Substitutions in a nanobody against a bacterial phasin domain-containing protein

The target is a bacterial phasin domain-containing protein, or possibly one domain of it: MAFEINEVVAQMLGAVKTSVKDDWKLVKETAGTFLQTRKDRLDLLASLRINNEISQKFFLKRMEDEKKIFESELHAVAILTKAAAQRAANAALDVLSKSVSALIP

The starting binder is a nanobody (VHH) of 124 residues: EVQLVESGGGLVQPGGSLRLSCAASGFTLSKFAIGWFRQAPGQEREFVALIFWEDGAADYSDSAKGRFTISRDNAKNTVYLQMNSLKPEDTGVYFCAAIPIGGTSFSDETRYYWGQGTQVTVSS

Predicted starting complex, target first:
Amino acid sequence: MAFEINEVVAQMLGAVKTSVKDDWKLVKETAGTFLQTRKDRLDLLASLRINNEISQKFFLKRMEDEKKIFESELHAVAILTKAAAQRAANAALDVLSKSVSALIP
Amino acid sequence: EVQLVESGGGLVQPGGSLRLSCAASGFTLSKFAIGWFRQAPGQEREFVALIFWEDGAADYSDSAKGRFTISRDNAKNTVYLQMNSLKPEDTGVYFCAAIPIGGTSFSDETRYYWGQGTQVTVSS
Repeated sequence: MAFEINEVVAQMLGAVKTSVKDDWKLVKETAGTFLQTRKDRLDLLASLRINNEISQKFFLKRMEDEKKIFESELHAVAILTKAAAQRAANAALDVLSKSVSALIP
Repeated sequence: EVQLVESGGGLVQPGGSLRLSCAASGFTLSKFAIGWFRQAPGQEREFVALIFWEDGAADYSDSAKGRFTISRDNAKNTVYLQMNSLKPEDTGVYFCAAIPIGGTSFSDETRYYWGQGTQVTVSS
């Protein structure tokens, strides 16, 4: 089964929703905009890892960069604490990391 | 019509330095990552360094870290690989590649845009 970035992004949004619970209506647009804006970069990183052109270490380091950017975007909504923004960002990007890992022997 | 042309390869003694260039033409690089890869005879191609054109973020394989530096020149549409402290195991053909933003069914490397390669030989 091929990795499909649009399906993974939808699952990432679902992970944010689950993480922030009642705050979802307040963060939905920010989370959606971030993931759509970063979609091409995330797809590129996934592609490189799935084709074994980059190591797992390099891939995970880039995922940490994306988590920090997403956390910052979510925290800027002002309703979420830094810890809540971090948890939501981690939950979303972990979906991507796991989807990529499932395609690597 | 992405075209990449590598240059700067050659014969160098162990401990020496080379600077490789990857000149891009026929497109705008803002939606690409540019990477350097190398292939020694009888070996599979291996990743050396990567730079994201958009923001200049770069990373390196373990073998390159600390010795090689990837950089870009926006005005010249060129990516450089500065290689210092070269060792015989760095010998191989060095390719640059432009990795476009696209779909994720990526078992087909022909979707990357590859240069023709430049030979680096590190030998006493």

The site is largely helical. Target Leu44, Leu45 and Leu48 form a hydrophobic patch, with target Asp40, Arg41 and Asp43 toward one end and target Asn51 and Glu53 toward the other. The nanobody covers this surface with CDR2 and CDR3, while its framework residues Phe37 and Arg45 meet target Glu53.

All structures and outcomes here are computed, not measured. Numbering runs sequentially along each chain and follows no antibody scheme, and residues belong to the binder unless marked as the target's. Each mutant is made from and compared with the baseline, the best design so far.

1. Glu109Gly removes a CDR3 side chain that has no steady contact with the target. The mutant ranks about the same, and the baseline is unchanged. Gly109 makes no steady contact either, and a new hydrogen bond from Tyr112 to the backbone of target Leu48 brings no evident benefit.

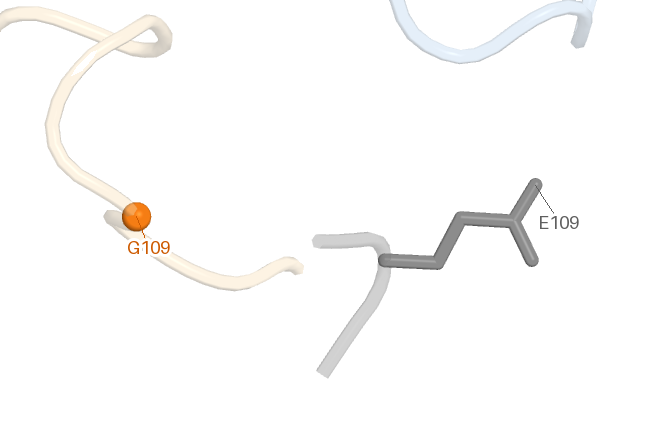
Glu109Gly is shown with the old binder laid onto the new pose, the old side chain gray and the new residue orange; target residues, blue in close-ups, are too distant to appear. Dashes in these pictures mark polar contacts in a single prediction; the description keeps to bonds found in a majority of the models.

2. Leu50Val shortens a CDR2 side chain that only grazes target Leu48. The mutant ranks far better and becomes the baseline. Val50 packs against target Leu44, Phe52 reaches target Asp40, and the backbones of Tyr60 and Gly102 form hydrogen bonds to target Arg62 and Asp43, respectively. Phe106 loses its packing with target Ser47, as does Tyr112 with target Glu53. Such widespread changes suggest that the smaller side chain lets the whole binding face settle differently.

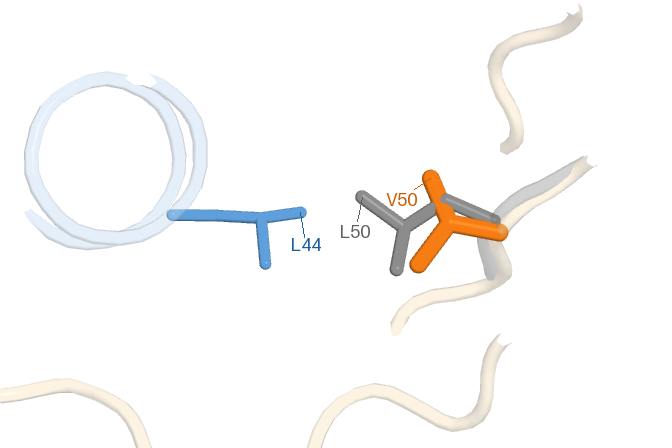
Leu50Val is shown beside target Leu44, with the old binder laid onto the new pose.

3. Phe52Glu and Ala57Gly alter CDR2, where Phe52 lies against target Asp40, Arg41 and Leu44, and Ala57 brushes target Arg41. Predicted binding is far weaker, and neither substitution is kept. The mutant has no reliable pose. A carboxylate is probably unwelcome between an aspartate and a leucine, but glycine may also loosen the loop, and the two effects cannot be separated.

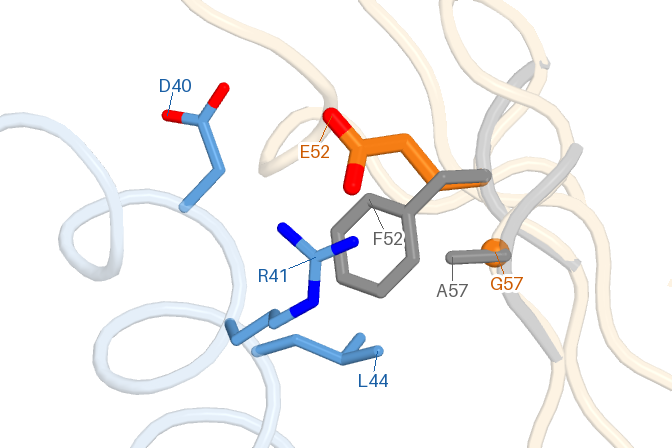
Phe52Glu and Ala57Gly are laid onto the earlier design's pose, with target Asp40, Arg41 and Leu44.

4. Ile99Gly removes a CDR3 side chain that rests on target Leu44. The mutant ranks far worse and is set aside. It cannot be placed on the target with confidence. Glycine likely leaves a gap in the hydrophobic contact and makes the base of CDR3 more flexible.

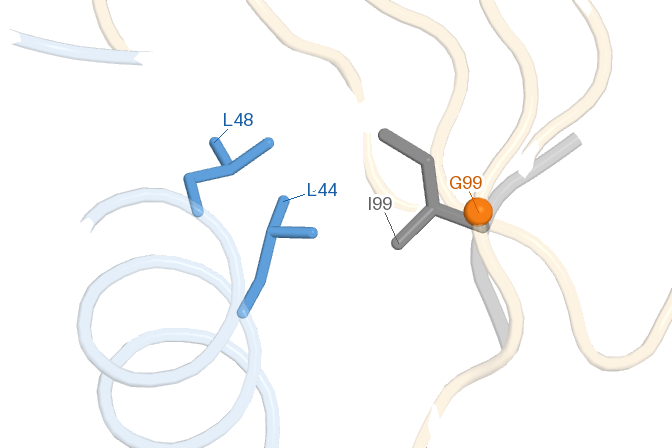
Ile99Gly is shown with target Leu44 and Leu48.

5. Glu109Gly is now made on the Val50 baseline, where the glutamate again has no steady target contact. The substitution is predicted to improve binding and is carried forward. Gly109 only skims target Asn51, so contacts do not explain the gain; backbone freedom or the loss of a charge may help. Comparison with mutant 1 suggests that the value of a substitution depends on the rest of the design.

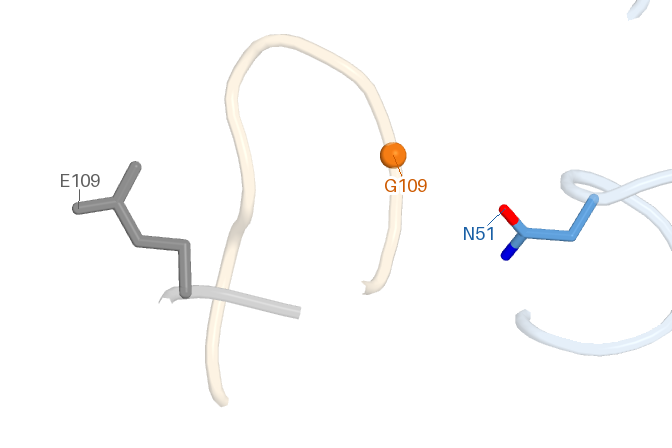
Glu109Gly is shown near target Asn51, with the old binder laid onto the new pose.

6. Gly109Ser adds a small polar side chain where glycine lightly touches target Asn51. The mutant underperforms in silico, so glycine stays. Serine makes the same faint contact, while Ile101 loses its packing against target Leu44. Since glycine outranks both serine and glutamate on this background, a preferred loop conformation seems a likelier explanation than charge alone.

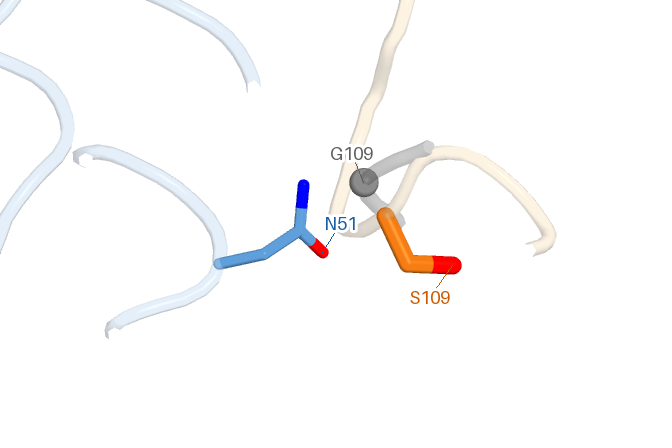
Gly109Ser is shown near target Asn51.

7. Val50Leu and Glu54Ser change two CDR2 residues: Val50 sits against target Leu44, and Glu54 has no steady partner in this baseline. The pair ranks far worse and is dropped. Leu50 still meets target Leu44 and Ser54 makes no steady contact, but Phe37 loses its packing with target Leu48, and Tyr60 its backbone hydrogen bond to target Arg62. Lys65 also approaches the like charge of target Lys61. Given mutant 2, the larger leucine is the probable cause.

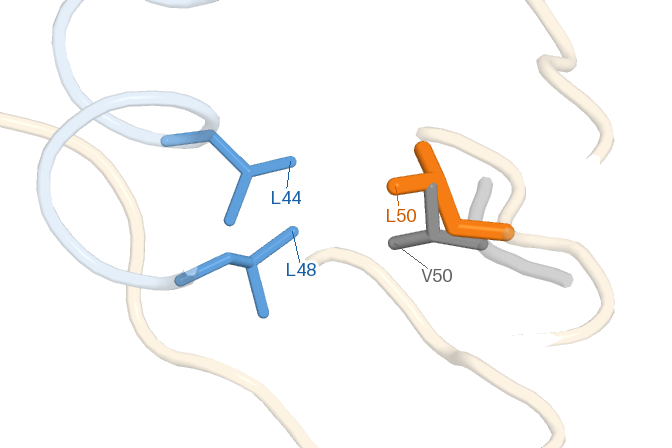
Val50Leu is shown with target Leu44 and Leu48.

8. Phe106Tyr and Ser107Trp enlarge adjacent CDR3 residues, each in marginal contact with target Ala2. Predicted binding is about the same, and the baseline stands. Tyr106 grazes target Ser47 and Asn51, Trp107 packs against target Ile50 and Leu103, and the Gly109 backbone forms a hydrogen bond to target Asn51. These additions at the edge of the site may only repay the cost of accommodating larger side chains.

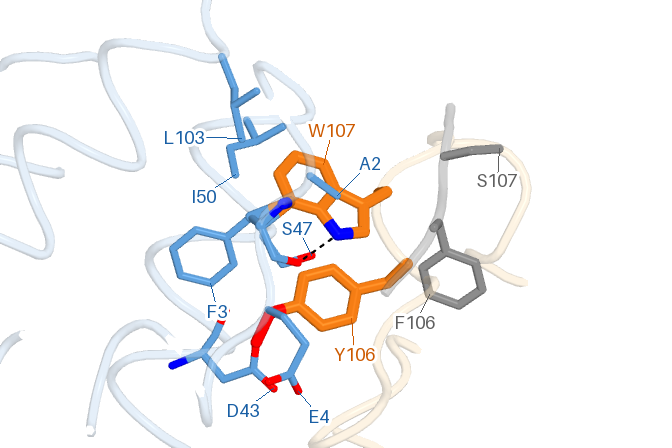
Phe106Tyr and Ser107Trp are shown with target Ala2, Phe3, Glu4, Asp43, Ser47, Ile50 and Leu103, with the old binder laid onto the new pose.

9. Phe52Ile and Glu54Ser replace the CDR2 ring that covers target Asp40, Arg41 and Leu44, and the glutamate that lacks a steady partner. This mutant outperforms the baseline in silico, and both substitutions are carried forward. Ile52 packs against the same residues, while Ser54 just reaches target Asp40. A compact aliphatic side chain may fit better, or removing a negative charge near target Asp40 may ease repulsion. Neither substitution is tested alone, so the credit belongs to the pair.

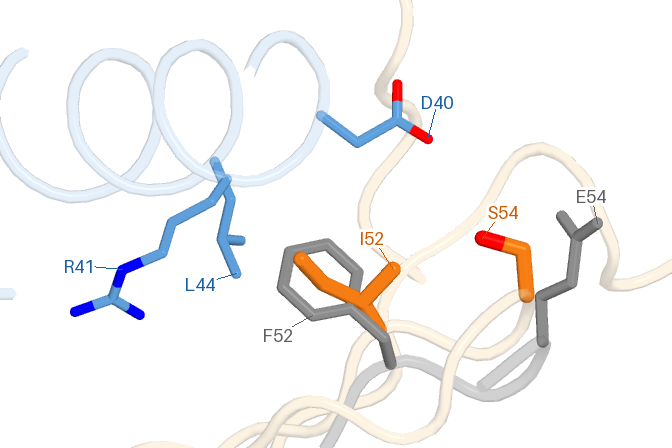
Phe52Ile and Glu54Ser are shown with target Asp40, Arg41 and Leu44.

10. Gly103Arg adds a long, positive side chain to a CDR3 residue whose backbone forms a hydrogen bond to target Asp43. The ranking is essentially unchanged, and glycine is retained. Arg103 brushes target Glu4 and Asp43 without forming a salt bridge, and the backbone bond is gone. Nearby opposite charges may offer just enough to offset that loss.

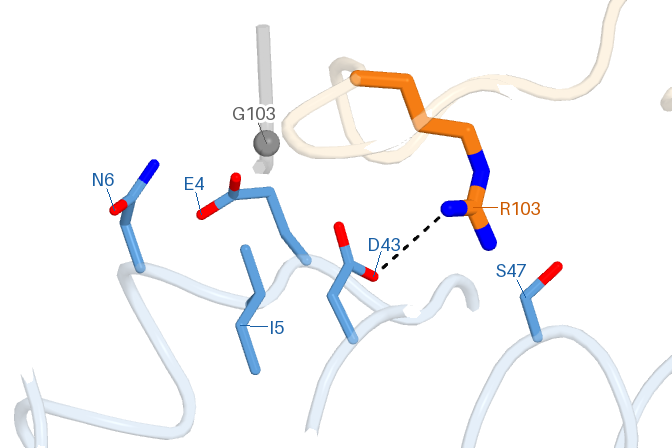
Gly103Arg is shown with target Glu4, Ile5, Asn6, Asp43 and Ser47.

11. Tyr112Ala truncates a CDR3 residue that packs against target Leu48 and Asn51 and forms hydrogen bonds to the side chain and backbone of target Ser47. The change is predicted to impair binding severely and is not kept. No dependable pose emerges. The likely reason is that a methyl group replaces neither the broad surface of the ring nor the hydrogen bonding of its hydroxyl.

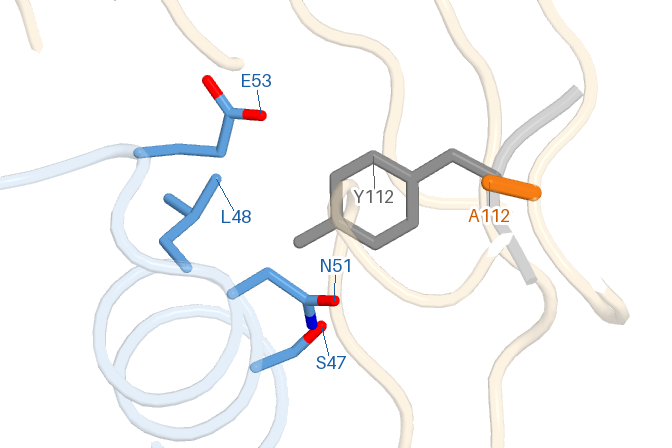
Tyr112Ala is laid onto the earlier design's pose, with target Ser47, Leu48, Asn51 and Glu53.

12. Val50Ile adds one carbon to the CDR2 side chain resting on target Leu44. The mutant ranks far worse, and valine remains. Ile50 contacts both target Leu44 and Leu48, but Ile52 loses its packing with target Asp40. Target Arg62 also loses the packing of Asp59 and the backbone hydrogen bond of Tyr60. Like leucine, isoleucine seems to act as a wedge that holds neighboring residues away from the target.

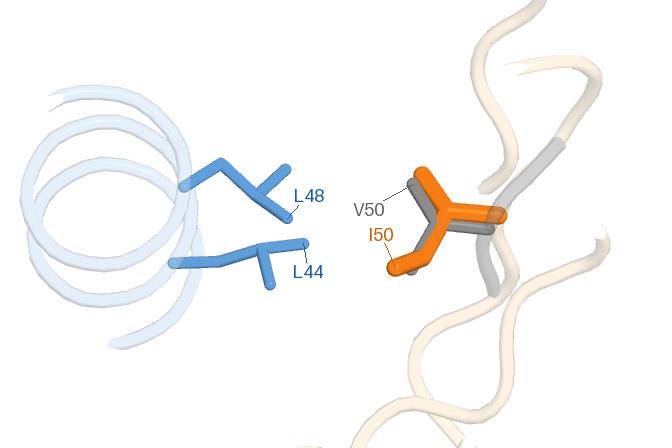
Val50Ile is shown with target Leu44 and Leu48.

13. Ile101Arg puts a charge in CDR3 where isoleucine lies against target Asp40 and Leu44. Predicted binding is much weaker, so the baseline is unchanged. Arg101 forms a salt bridge with target Asp40 but gives up the packing. The ion pair apparently cannot repay the loss of a well-fitting hydrophobic side chain and the cost of stripping water from the charges.

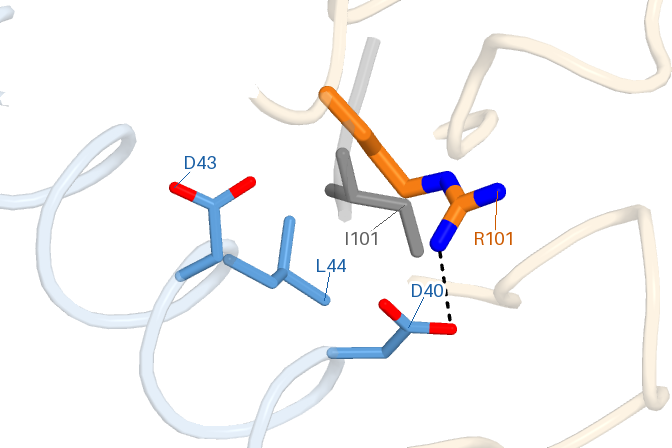
Ile101Arg is shown with target Asp40, Asp43 and Leu44.

14. Asp59Met replaces a CDR2 residue that forms salt bridges with target Arg41 and Arg62 and also packs against the latter. The mutant ranks about level with the baseline and is not adopted. Met59 packs against target Leu44, Leu45, Phe58 and Arg62. New salt bridges join Asp55 to target Arg41 and Asp62 to target Lys61, and Ser105 pairs backbone to backbone with target Phe3. However, Tyr60 loses its bond to target Arg62, and Ile101 its packing with target Leu44. The gains and losses appear to cancel.

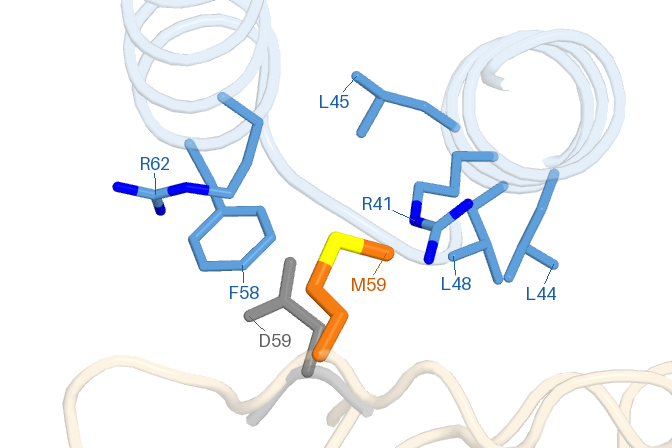
Asp59Met is shown with target Arg41, Leu44, Leu45, Leu48, Phe58 and Arg62.

15. Ile52Leu moves the branch point of the CDR2 side chain touching target Asp40, Arg41 and Leu44. Predicted binding hardly changes, and isoleucine stays. Leu52 keeps the same partners, while Ser105 gains a backbone hydrogen bond with target Phe3 and Phe106 packs against target Ala2. Position 52 seems to accept either aliphatic shape.

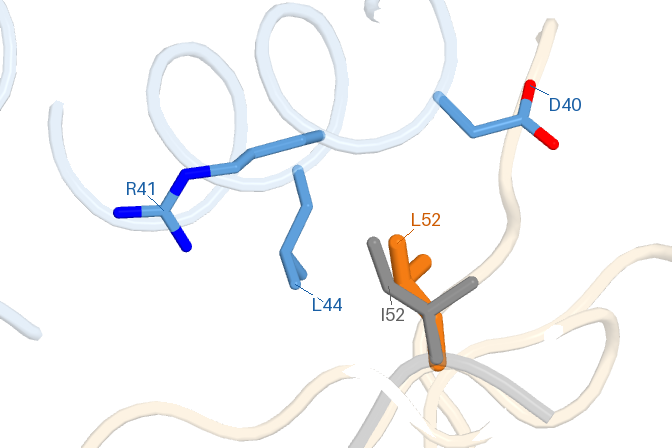
Ile52Leu is shown with target Asp40, Arg41 and Leu44.

16. Ala33Val enlarges a CDR1 residue whose methyl group meets target Leu44. The mutant underperforms by a wide margin in silico and is discarded. With no reliable pose, its contacts cannot be read. Val50, Ile52, Ile99 and Ile101 already surround the same target leucine, so there is probably no room for a branched side chain here.

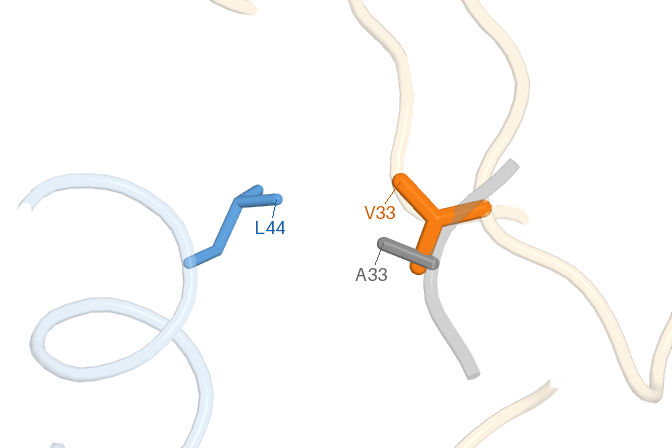
Ala33Val is shown beside target Leu44.

17. Ile101Arg and Tyr112Arg place two positive charges in CDR3. Ile101 lies against target Asp40 and Leu44, while Tyr112 bonds to target Ser47 and covers target Leu48 and Asn51. The mutant ranks far worse, and neither substitution is kept. In a different pose, Arg101 packs against target Asp40, Asp43 and Leu44 and forms a salt bridge with the first, while Arg112 pairs with target Glu53. Charge pairing again seems a poor exchange for the original fit. Ile101Arg is very costly alone, so the share of Tyr112Arg is unknown.

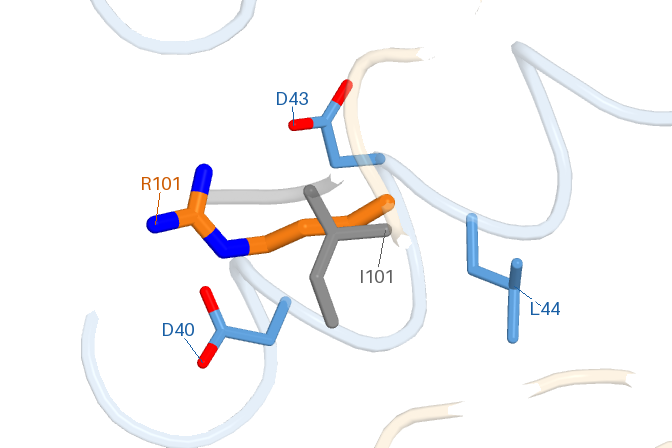
Ile101Arg is shown with target Asp40, Asp43 and Leu44.

18. Gly102Tyr and Thr110Ser alter CDR3, where the Gly102 backbone forms a hydrogen bond to target Asp43 and Thr110 grazes target Asn51. Together they are predicted to impair binding and are not carried forward. Tyr102 loses the bond and only brushes target Asp43, and Ser110 has no steady contact. Tyrosine may disfavor the backbone shape needed for that bond, although Thr110Ser could also contribute.

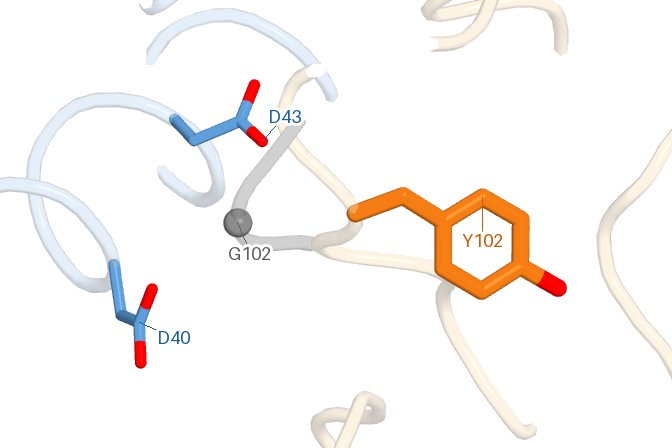
Gly102Tyr is shown with target Asp40 and Asp43.

The best design of the series is mutant 9, which carries Leu50Val, Phe52Ile, Glu54Ser and Glu109Gly. It ranks far better than the start, and its interface is predicted with confidence.

Its sequence is: EVQLVESGGGLVQPGGSLRLSCAASGFTLSKFAIGWFRQAPGQEREFVAVIIWSDGAADYSDSAKGRFTISRDNAKNTVYLQMNSLKPEDTGVYFCAAIPIGGTSFSDGTRYYWGQGTQVTVSS

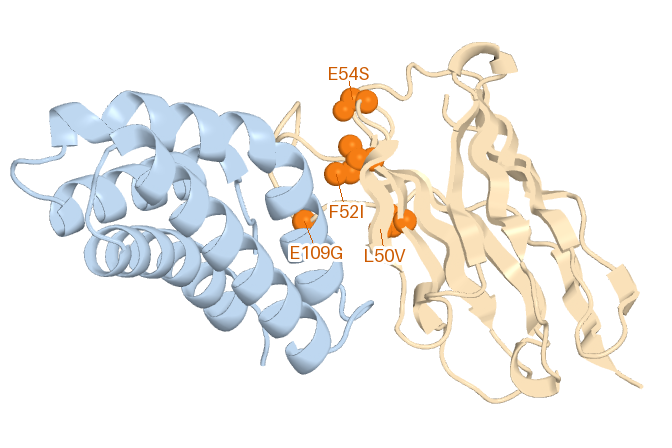
The whole final complex is shown with the target pale blue, the binder pale orange and the side chains that differ from the start as orange spheres.

The predictions favor a closely fitted hydrophobic cluster around target Leu44, built from binder Ala33, Val50, Ile52, Ile99 and Ile101. Size matters within it: alanine is preferred to valine at 33, and valine to leucine or isoleucine at 50. Isoleucine suits 99 and 101, while 52 takes isoleucine or leucine, both alongside Ser54. Further along the helix, the favored design uses Tyr112 to cover target Leu48 and Asn51 and bond to target Ser47.

Around this core, the backbones of Gly102 and Gly103 engage target Asp43, and glycine is preferred at 109 once Val50 is present. Asp59 pairs with target Arg41 and Arg62, though methionine serves about as well through packing. The framework completes the modelled interface: Phe37 meets target Leu48 and Glu53, Arg45 pairs with target Glu53, Phe47 lies against target Ile54 and Phe58, and the Tyr60 backbone bonds to target Arg62.

The predictions disfavor overfilling positions 33 and 50, truncating Ile99 or Tyr112, and putting charge into the hydrophobic cluster, even where a salt bridge results. Larger side chains at 103, 106 and 107 bring no clear gain. Against this target, predicted binding appears to depend more on the fit at the center than on added contacts at the edge.